The target is a carrier domain-containing protein from Pseudonocardiaceae.

Target sequence: MTETGTNSGADVGETVTLIWREVLAVPVDENSDFFESGGHSVAVLQIINRIQECYGTELSVRDVFENSVLGDFIGVVRTRVNG

Starting minibinder sequence: EDFEEEVIVDLLESLSPEDLEDFKEFVEYMVRSMEDEEENGEDDESDKESLLKIEKFILKKIDELLEKKKKKK

Backbone model:
């Protein structure tokens, strides 16, 4: 339901941030760490699944572990979406 | 009743064997961290106990899935 077509600046960062907020159920920003924000194994699976649904890109659980700060993770997702 | 477990299993089944192995190390770390908190815990709320059970369930399922993938032809 949501493809607004233009998504003005279709910002991967905003989308990924919203996914983290929904999955972790706490406020986060680009400096927030996944583990400090209450991240756990189910959250990893949910985040990966939702991003893959949004963009059709492939992510691994390792992408989350190695880039546990939201800003870093957004960078990874942007790279995969642009590829 | 355990519909969350079925969702978790479905998501785990979608992971590659390499992802499952990496994820296993993380889940083991999470279990260890949660057991430390429970041992020191001023907080005996069932929410933490439920998360620990889920993490242990995930760990067990990862091992089962890795064995299944070795047998699959």
């Amino acid at each position: 339901m949501t493809e607004t077509g233009t998504n003005s600046g279709a910002d991967v960062g905003e989308t990924v941030t919203l996914i983290w907020r929904e999955v972790l159920a706490v406020p986060v920003d680009e400096n927030s760490d996944f583990f400090e924000s209450g991240g756990h194994s189910v959250a990893v699976l949910q985040i990966i699944n939702r991003i893959q649904e949004c963009y059709g890109t492939e992510l691994s659980v390792r992408d989350v572990f190695e880039n546990s700060v939201l800003g870093d993770f957004i960078g990874v997702v942007r790279t995969r979406v642009n590829g | 009743e355990d519909f969350e477990e079925e969702v978790i299993v479905d998501l785990l089944e979608s992971l590659s064997p390499e992802d499952l192995e990496d994820f296993k190390e993380f889940v083991e770390y999470m279990v260890r961290s949660m057991e430390d908190e429970e041992e020191n815990g001023e907080d005996d709320e069932s929410d933490k106990e439920s998360l620990l059970k889920i993490e242990k369930f995930i760990l067990k399922k990862i091992d089962e899935l890795l064995e299944k993938k070795k047998k699959k032809k």

All structures and binding changes described here were predicted by computation rather than measured.

## Mutant 1: Asp22Phe, Ile54Met

The Asp22Phe/Ile54Met mutant was built from the starting sequence and was predicted to be the stronger binder. Asp22, in the binder's second helix, had formed a salt bridge with target Arg62. Phe22 instead lay against target Arg62 and Phe65, while binder Asp19 took over the salt bridge and hydrogen-bonded to target Ser60. In the third helix, Met54 settled against target Val42, which Ile54 had only grazed. The pair probably buried more nonpolar surface without sacrificing charge pairing. This mutant became the parent sequence.

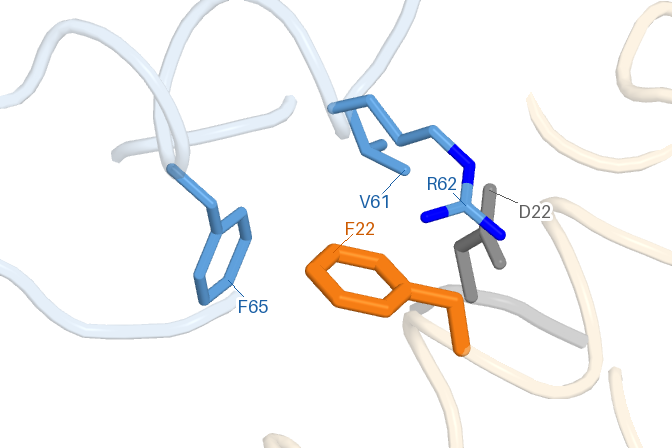
Asp22Phe beside target Val61, Arg62 and Phe65, with the old side chain in gray, the new one in orange and target residues in blue. Throughout, dashed lines are the polar contacts of just the one model drawn; the discussion ignores those that don't recur across predictions.

## Mutant 2: Phe23Leu, Phe26Asn

For the Phe23Leu/Phe26Asn mutant, the modelled interface bound far worse than that of the parent sequence. In the second helix, Phe23 had touched target Ser41, Val44, Leu45, Val61 and Phe65, and Phe26 had touched target Phe35, His40, Ser41 and Phe65. Of these partners, Leu23 kept only Val61 and Phe65, and Asn26 only Phe65. The smaller side chains apparently could not cover this largely hydrophobic patch, and neither was kept.

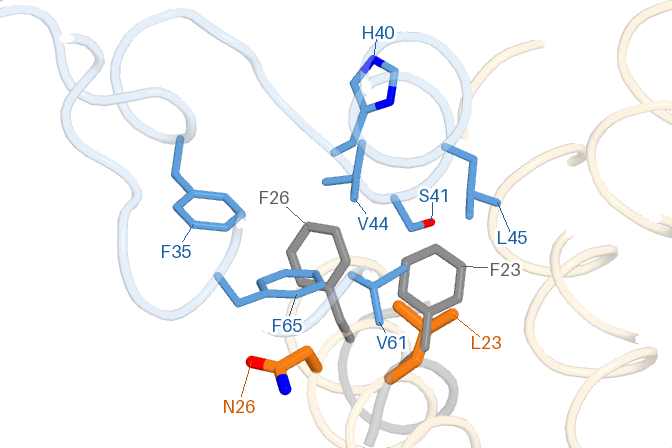
Phe23Leu and Phe26Asn with target Phe35, His40, Ser41, Val44, Leu45, Val61 and Phe65.

## Mutant 3: Phe3Ala, Phe22Gln, Glu55Ser

With Phe3Ala, Phe22Gln and Glu55Ser, predicted binding came out far weaker than for the parent sequence, which was retained. Binder position 3 made no lasting contact either way, but Gln22 lost target Arg62 and scarcely reached target Phe65. In the third helix, Ser55 still hydrogen-bonded to target Ser41 but lacked the longer glutamate's bond to that residue's backbone. Losing ring surface and polar reach may both have mattered.

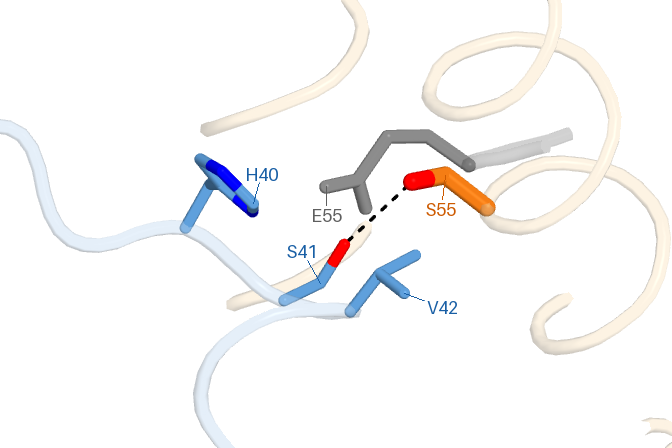
Glu55Ser with target His40, Ser41 and Val42.

## Mutant 4: Leu12Tyr, Met54Leu

Introducing Leu12Tyr and Met54Leu into the parent sequence gave a far weaker predicted binder, which was discarded. Leu12, in the first helix, had rested against target Leu45, and binder Met54 against target Val42. The mutant could not be placed reliably on the target, so no new contacts were available to explain the loss.

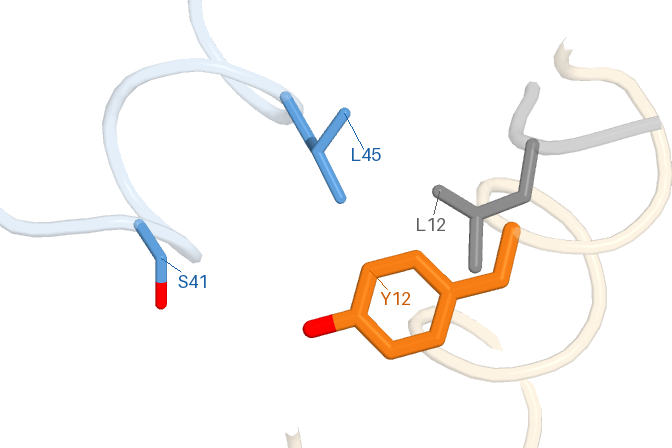
Leu12Tyr with target Ser41 and Leu45.

## Mutant 5: Leu11Val, Phe23Leu

The Leu11Val/Phe23Leu interface was predicted to bind worse, leaving the parent sequence in place. In the first helix, Val11 preserved the leucine's contacts with target Leu45 and Asn49. Binder Leu23, however, reached only target Leu45 and Val61, and binder Asp19 lost its hydrogen bond to target Ser60. Removal of the broad ring at position 23 seemed the likelier cause.

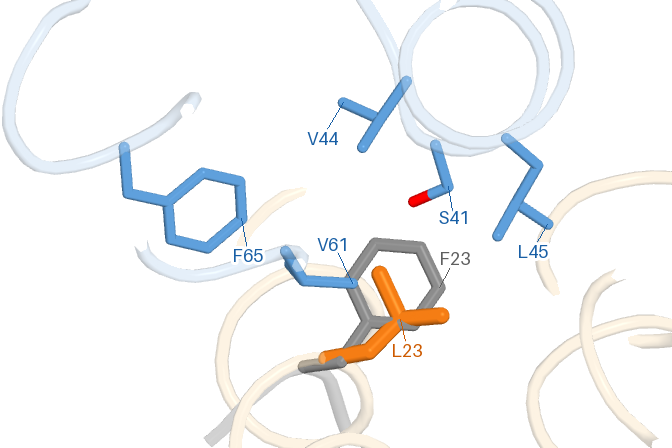
Phe23Leu with target Ser41, Val44, Leu45, Val61 and Phe65.

## Mutant 6: Leu12Lys, Leu51Ile

With Leu12Lys and Leu51Ile, computed binding was far weaker than for the parent sequence. Binder Leu12 had contacted target Leu45, and Leu51, in the third helix, had contacted target His40. Neither replacement held its partner. A charged lysine is a poor match for leucine, and isoleucine branches closer to the backbone, so either could have disturbed the fit. Both were dropped.

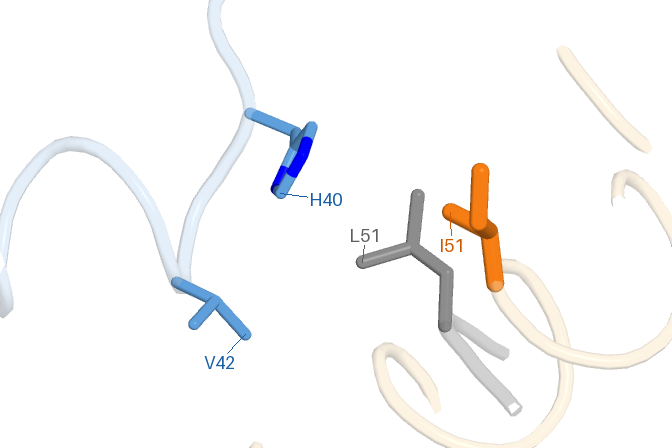
Leu51Ile with target His40 and Val42.

## Mutant 7: Leu15Ile, Glu55Leu

The Leu15Ile/Glu55Leu mutant was predicted to be a weaker binder than the parent sequence and was set aside. In the loop after the first helix, Ile15 only skimmed the target, much as leucine had. Binder Leu55 could not make the glutamate's hydrogen bonds to target Ser41, and binder Ile58 lost contact with target Ser41 and Val42. This suggested that the serine needed a polar partner.

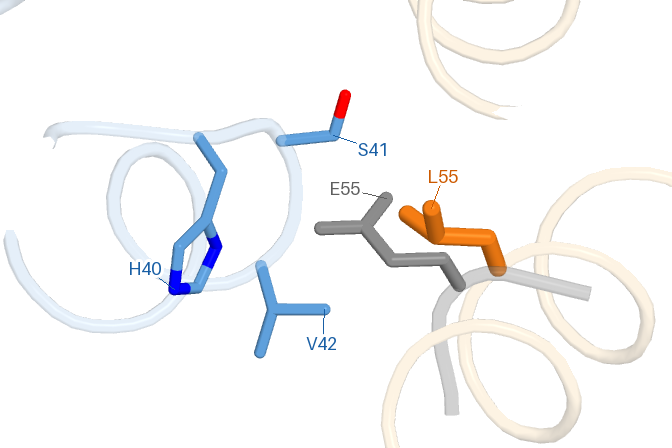
Glu55Leu with target His40, Ser41 and Val42.

## Mutant 8: Phe23Ile, Leu51Ile, Glu55Tyr

For the Phe23Ile/Leu51Ile/Glu55Tyr mutant, predicted binding was far worse, and the parent sequence stood. The mutations replaced the binder's central ring, a leucine touching target His40 and the glutamate bonded to target Ser41. No dependable bound arrangement emerged, so the loss could not be traced to a particular contact.

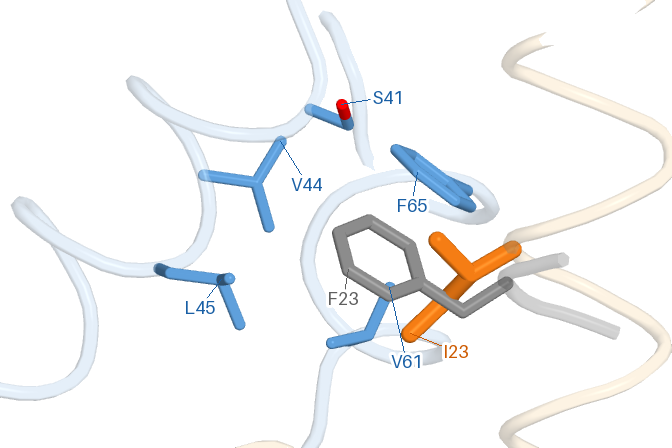
Phe23Ile with target Ser41, Val44, Leu45, Val61 and Phe65.

## Mutant 9: Glu18Tyr, Phe23Leu

With Glu18Tyr and Phe23Leu, modelled binding came out weaker than for the parent sequence, and neither was adopted. Glu18, early in the second helix, had brushed target Arg62, whereas Tyr18 found no regular partner. Binder Leu23 held only target Val61. Every mutant carrying Phe23Leu had lost contacts at that position and fared worse, suggesting that hydrophobicity could not substitute for the ring's size and shape.

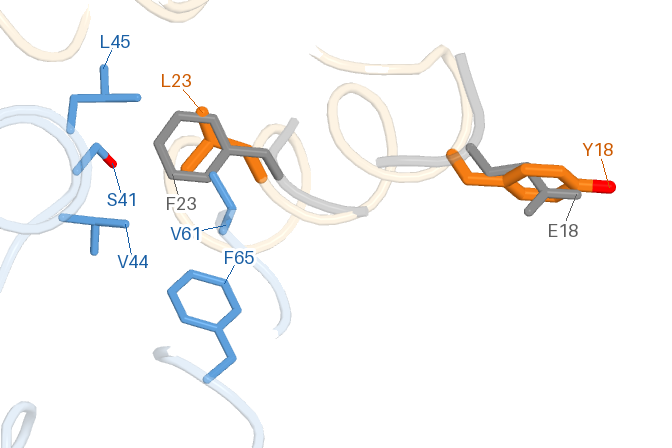
Phe23Leu and Glu18Tyr with target Ser41, Val44, Leu45, Val61 and Phe65.

## Mutant 10: Phe3Asn, Glu55Tyr

Built from the parent sequence, the Phe3Asn/Glu55Tyr mutant was by far the weaker predicted binder and was not kept. Phe3, near the binder's amino terminus, had made no stable contact, while binder Glu55 had hydrogen-bonded to target Ser41. A bulky tyrosine may have fitted poorly there, although the mutant's position on the target was too uncertain to show this.

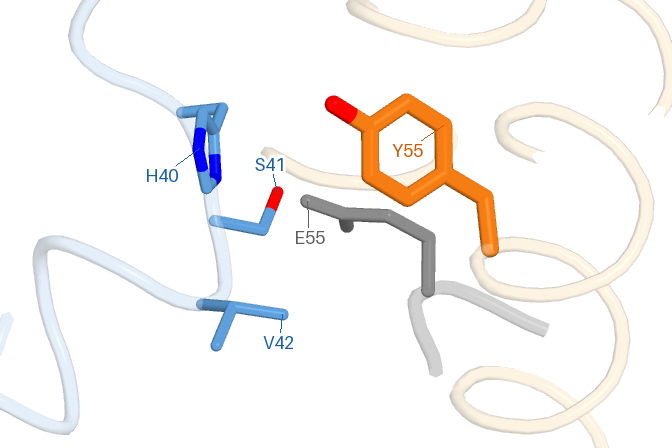
Glu55Tyr with target His40, Ser41 and Val42.

## Mutant 11: Glu1Ser, Leu15Phe, Met30Glu

For the Glu1Ser/Leu15Phe/Met30Glu mutant, the interface was predicted to bind better than that of the parent sequence. Binder position 1 stayed out of the interface. Where Leu15 had only grazed target Val61, the larger Phe15 reached from its loop to target Leu45, Ser60 and Val61. In the second helix, Glu30 kept the methionine's contact with target His40 and added hydrogen bonds to the side chain and backbone of target Ser41.

Binder Glu55 gave up its bond to that backbone but kept the one to the serine's side chain, and binder Phe3 gained contact with target Val42. The added aromatic surface, the new carboxylate or both could have accounted for the gain. All three mutations passed into the new parent sequence.

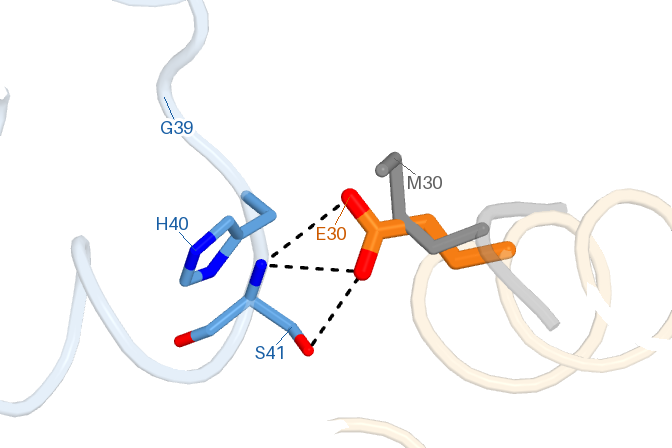
Met30Glu with target Gly39, His40 and Ser41.

## Mutant 12: Val7Ile, Asp10Lys, Lys73Gln

With Val7Ile, Asp10Lys and Lys73Gln, predicted binding was about equal to that of the parent sequence, which was retained. In the first helix, Ile7 touched target Asn49 just as valine had. Binder positions 10 and 73 had no persistent partners before or after, which probably explained why their changes in charge mattered little.

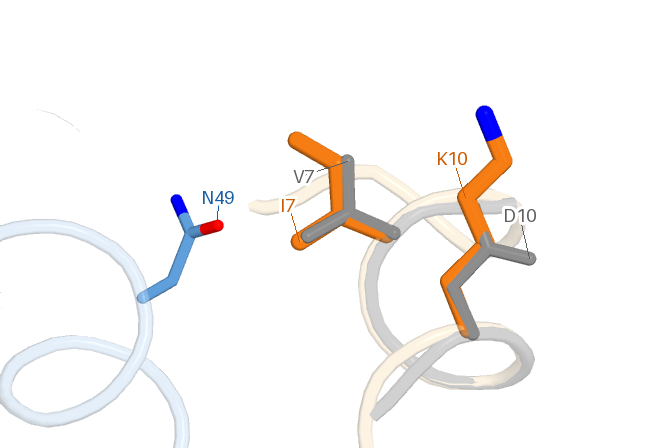
Val7Ile and Asp10Lys with target Asn49.

## Mutant 13: Val7Ile, Glu37Ile, Lys48Arg

The Val7Ile/Glu37Ile/Lys48Arg mutant was computed to be neither stronger nor weaker than the parent sequence. Binder Ile7 again met target Asn49, its extra carbon finding no new partner. Positions 37 and 48, in the binder's second and third helices, remained outside the interface. None of the mutations was carried forward.

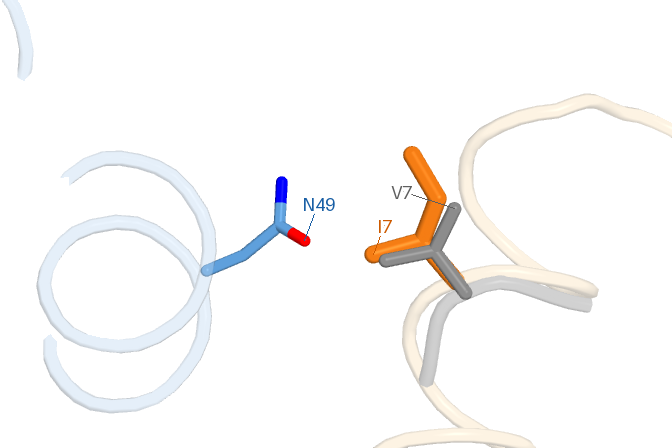
Val7Ile with target Asn49.

## Mutant 14: Ser14Gly, Glu18Ser

For the Ser14Gly/Glu18Ser mutant, the modelled interface bound much as before, so the parent sequence stayed. Position 14, at the end of the first helix, did not engage the target with either residue. Binder Glu18 formed a salt bridge with target Arg62 in this parent, and Ser18 replaced it with a hydrogen bond, apparently an adequate exchange.

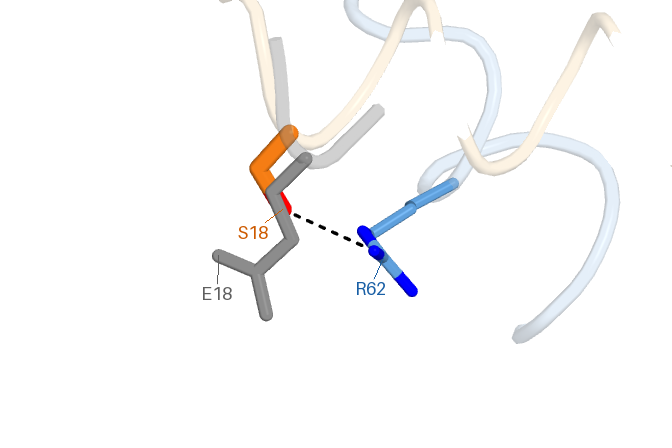
Glu18Ser with target Arg62.

## Mutant 15: Asp10Lys, Glu18Ser

With Asp10Lys and Glu18Ser, predicted binding came out roughly level with the parent sequence, and neither was adopted. Binder position 10 remained free of the target, and binder Ser18 again hydrogen-bonded to target Arg62. The lost salt bridge may have been dispensable because binder Asp19 also paired with that arginine.

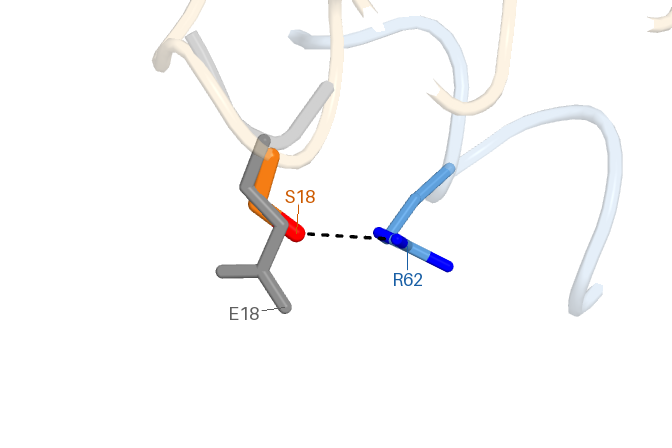
Glu18Ser beside target Arg62.

## Mutant 16: Phe3Met, Leu11Glu

Adding Phe3Met and Leu11Glu to the parent sequence produced a weaker predicted binder, which was dropped. In this parent, Phe3 lay against target Val42 and Gln46, and Met3 held neither. Binder Leu11 had nestled against target Leu45 and Asn49, whereas Glu11 made only glancing contact with them and with target Ile48 and Gln52. A new hydrogen bond from binder Glu4 to target Gln46 apparently did not offset the lost nonpolar packing.

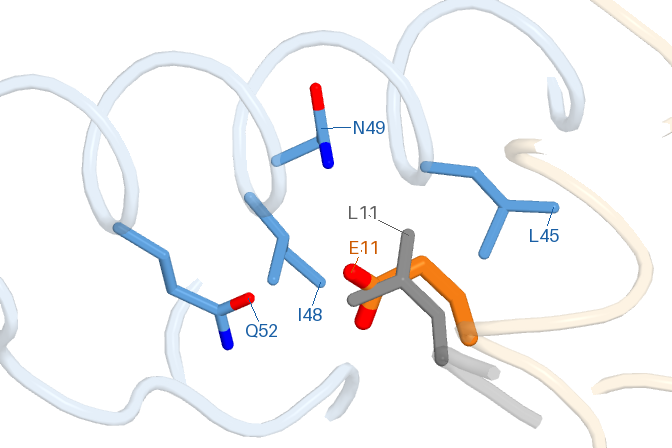
Leu11Glu with target Leu45, Ile48, Asn49 and Gln52.

## Mutant 17: Phe23His, Leu51Pro, Ile58Ala

The Phe23His/Leu51Pro/Ile58Ala interface was predicted to bind far worse than that of the parent sequence, which was kept. The more polar binder His23 gained a hydrogen bond to the backbone of target Ser41 but lost target Val44 and Phe65. In the third helix, Pro51 lost target His40 and Val42, and the small Ala58 no longer reached target Leu45. Proline may also have distorted the helix. New hydrogen bonds from binder Glu55 to target His40 and Val42 did not appear to compensate.

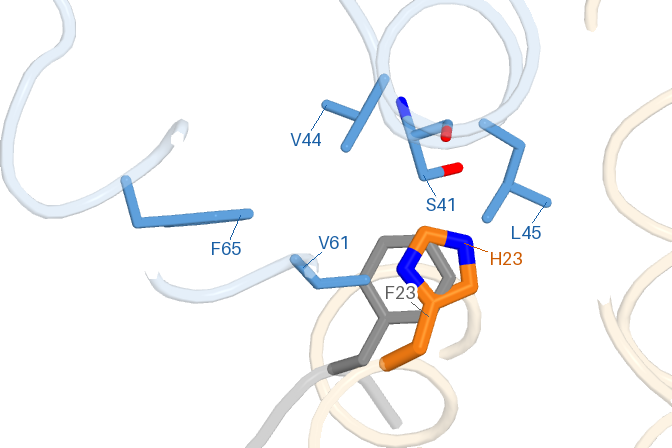
Phe23His with target Ser41, Val44, Leu45, Val61 and Phe65.

## The resulting design

Mutant 11 was the best overall and was predicted to bind far better than the starting sequence. It carried Glu1Ser, Leu15Phe, Asp22Phe, Met30Glu and Ile54Met.

Final sequence: SDFEEEVIVDLLESFSPEDLEFFKEFVEYEVRSMEDEEENGEDDESDKESLLKMEKFILKKIDELLEKKKKKK

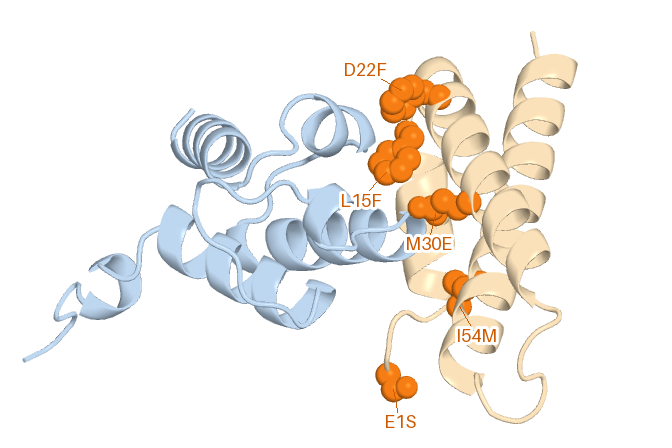
The final complex, with the target in pale blue, the binder in pale orange and side chains that differ from the start as orange spheres.

Because mutations always came in groups, the preferences at single positions remained inferences. The predictions favored phenylalanines at binder positions 15, 22, 23 and 26, covering the target's hydrophobic surface of Phe35, Val44, Leu45, Val61 and Phe65. Support was most consistent for Phe23, since every mutant that replaced it fared worse. Around these rings, nonpolar side chains were preferred: binder Leu11 and Ile58 against target Leu45, and binder Phe3, Leu51 and Met54 around target Val42.

The favored polar contacts centered on two target residues. Target Ser41 took hydrogen bonds with binder Glu30 and Glu55, and target Arg62 paired with binder Asp19, with either glutamate or serine alongside at position 18. Binder position 7 accepted valine or isoleucine, and positions 10, 14, 37, 48 and 73 tolerated the changes tried.

The predictions argued against smaller or more polar replacements for the binder's interface rings, charge at positions 11 or 12, tyrosine at 12, isoleucine or proline at 51, and serine, leucine or tyrosine in place of Glu55. Overall, they favored broad aromatic coverage of the hydrophobic patch, flanked by carboxylates that reached target Ser41 and Arg62.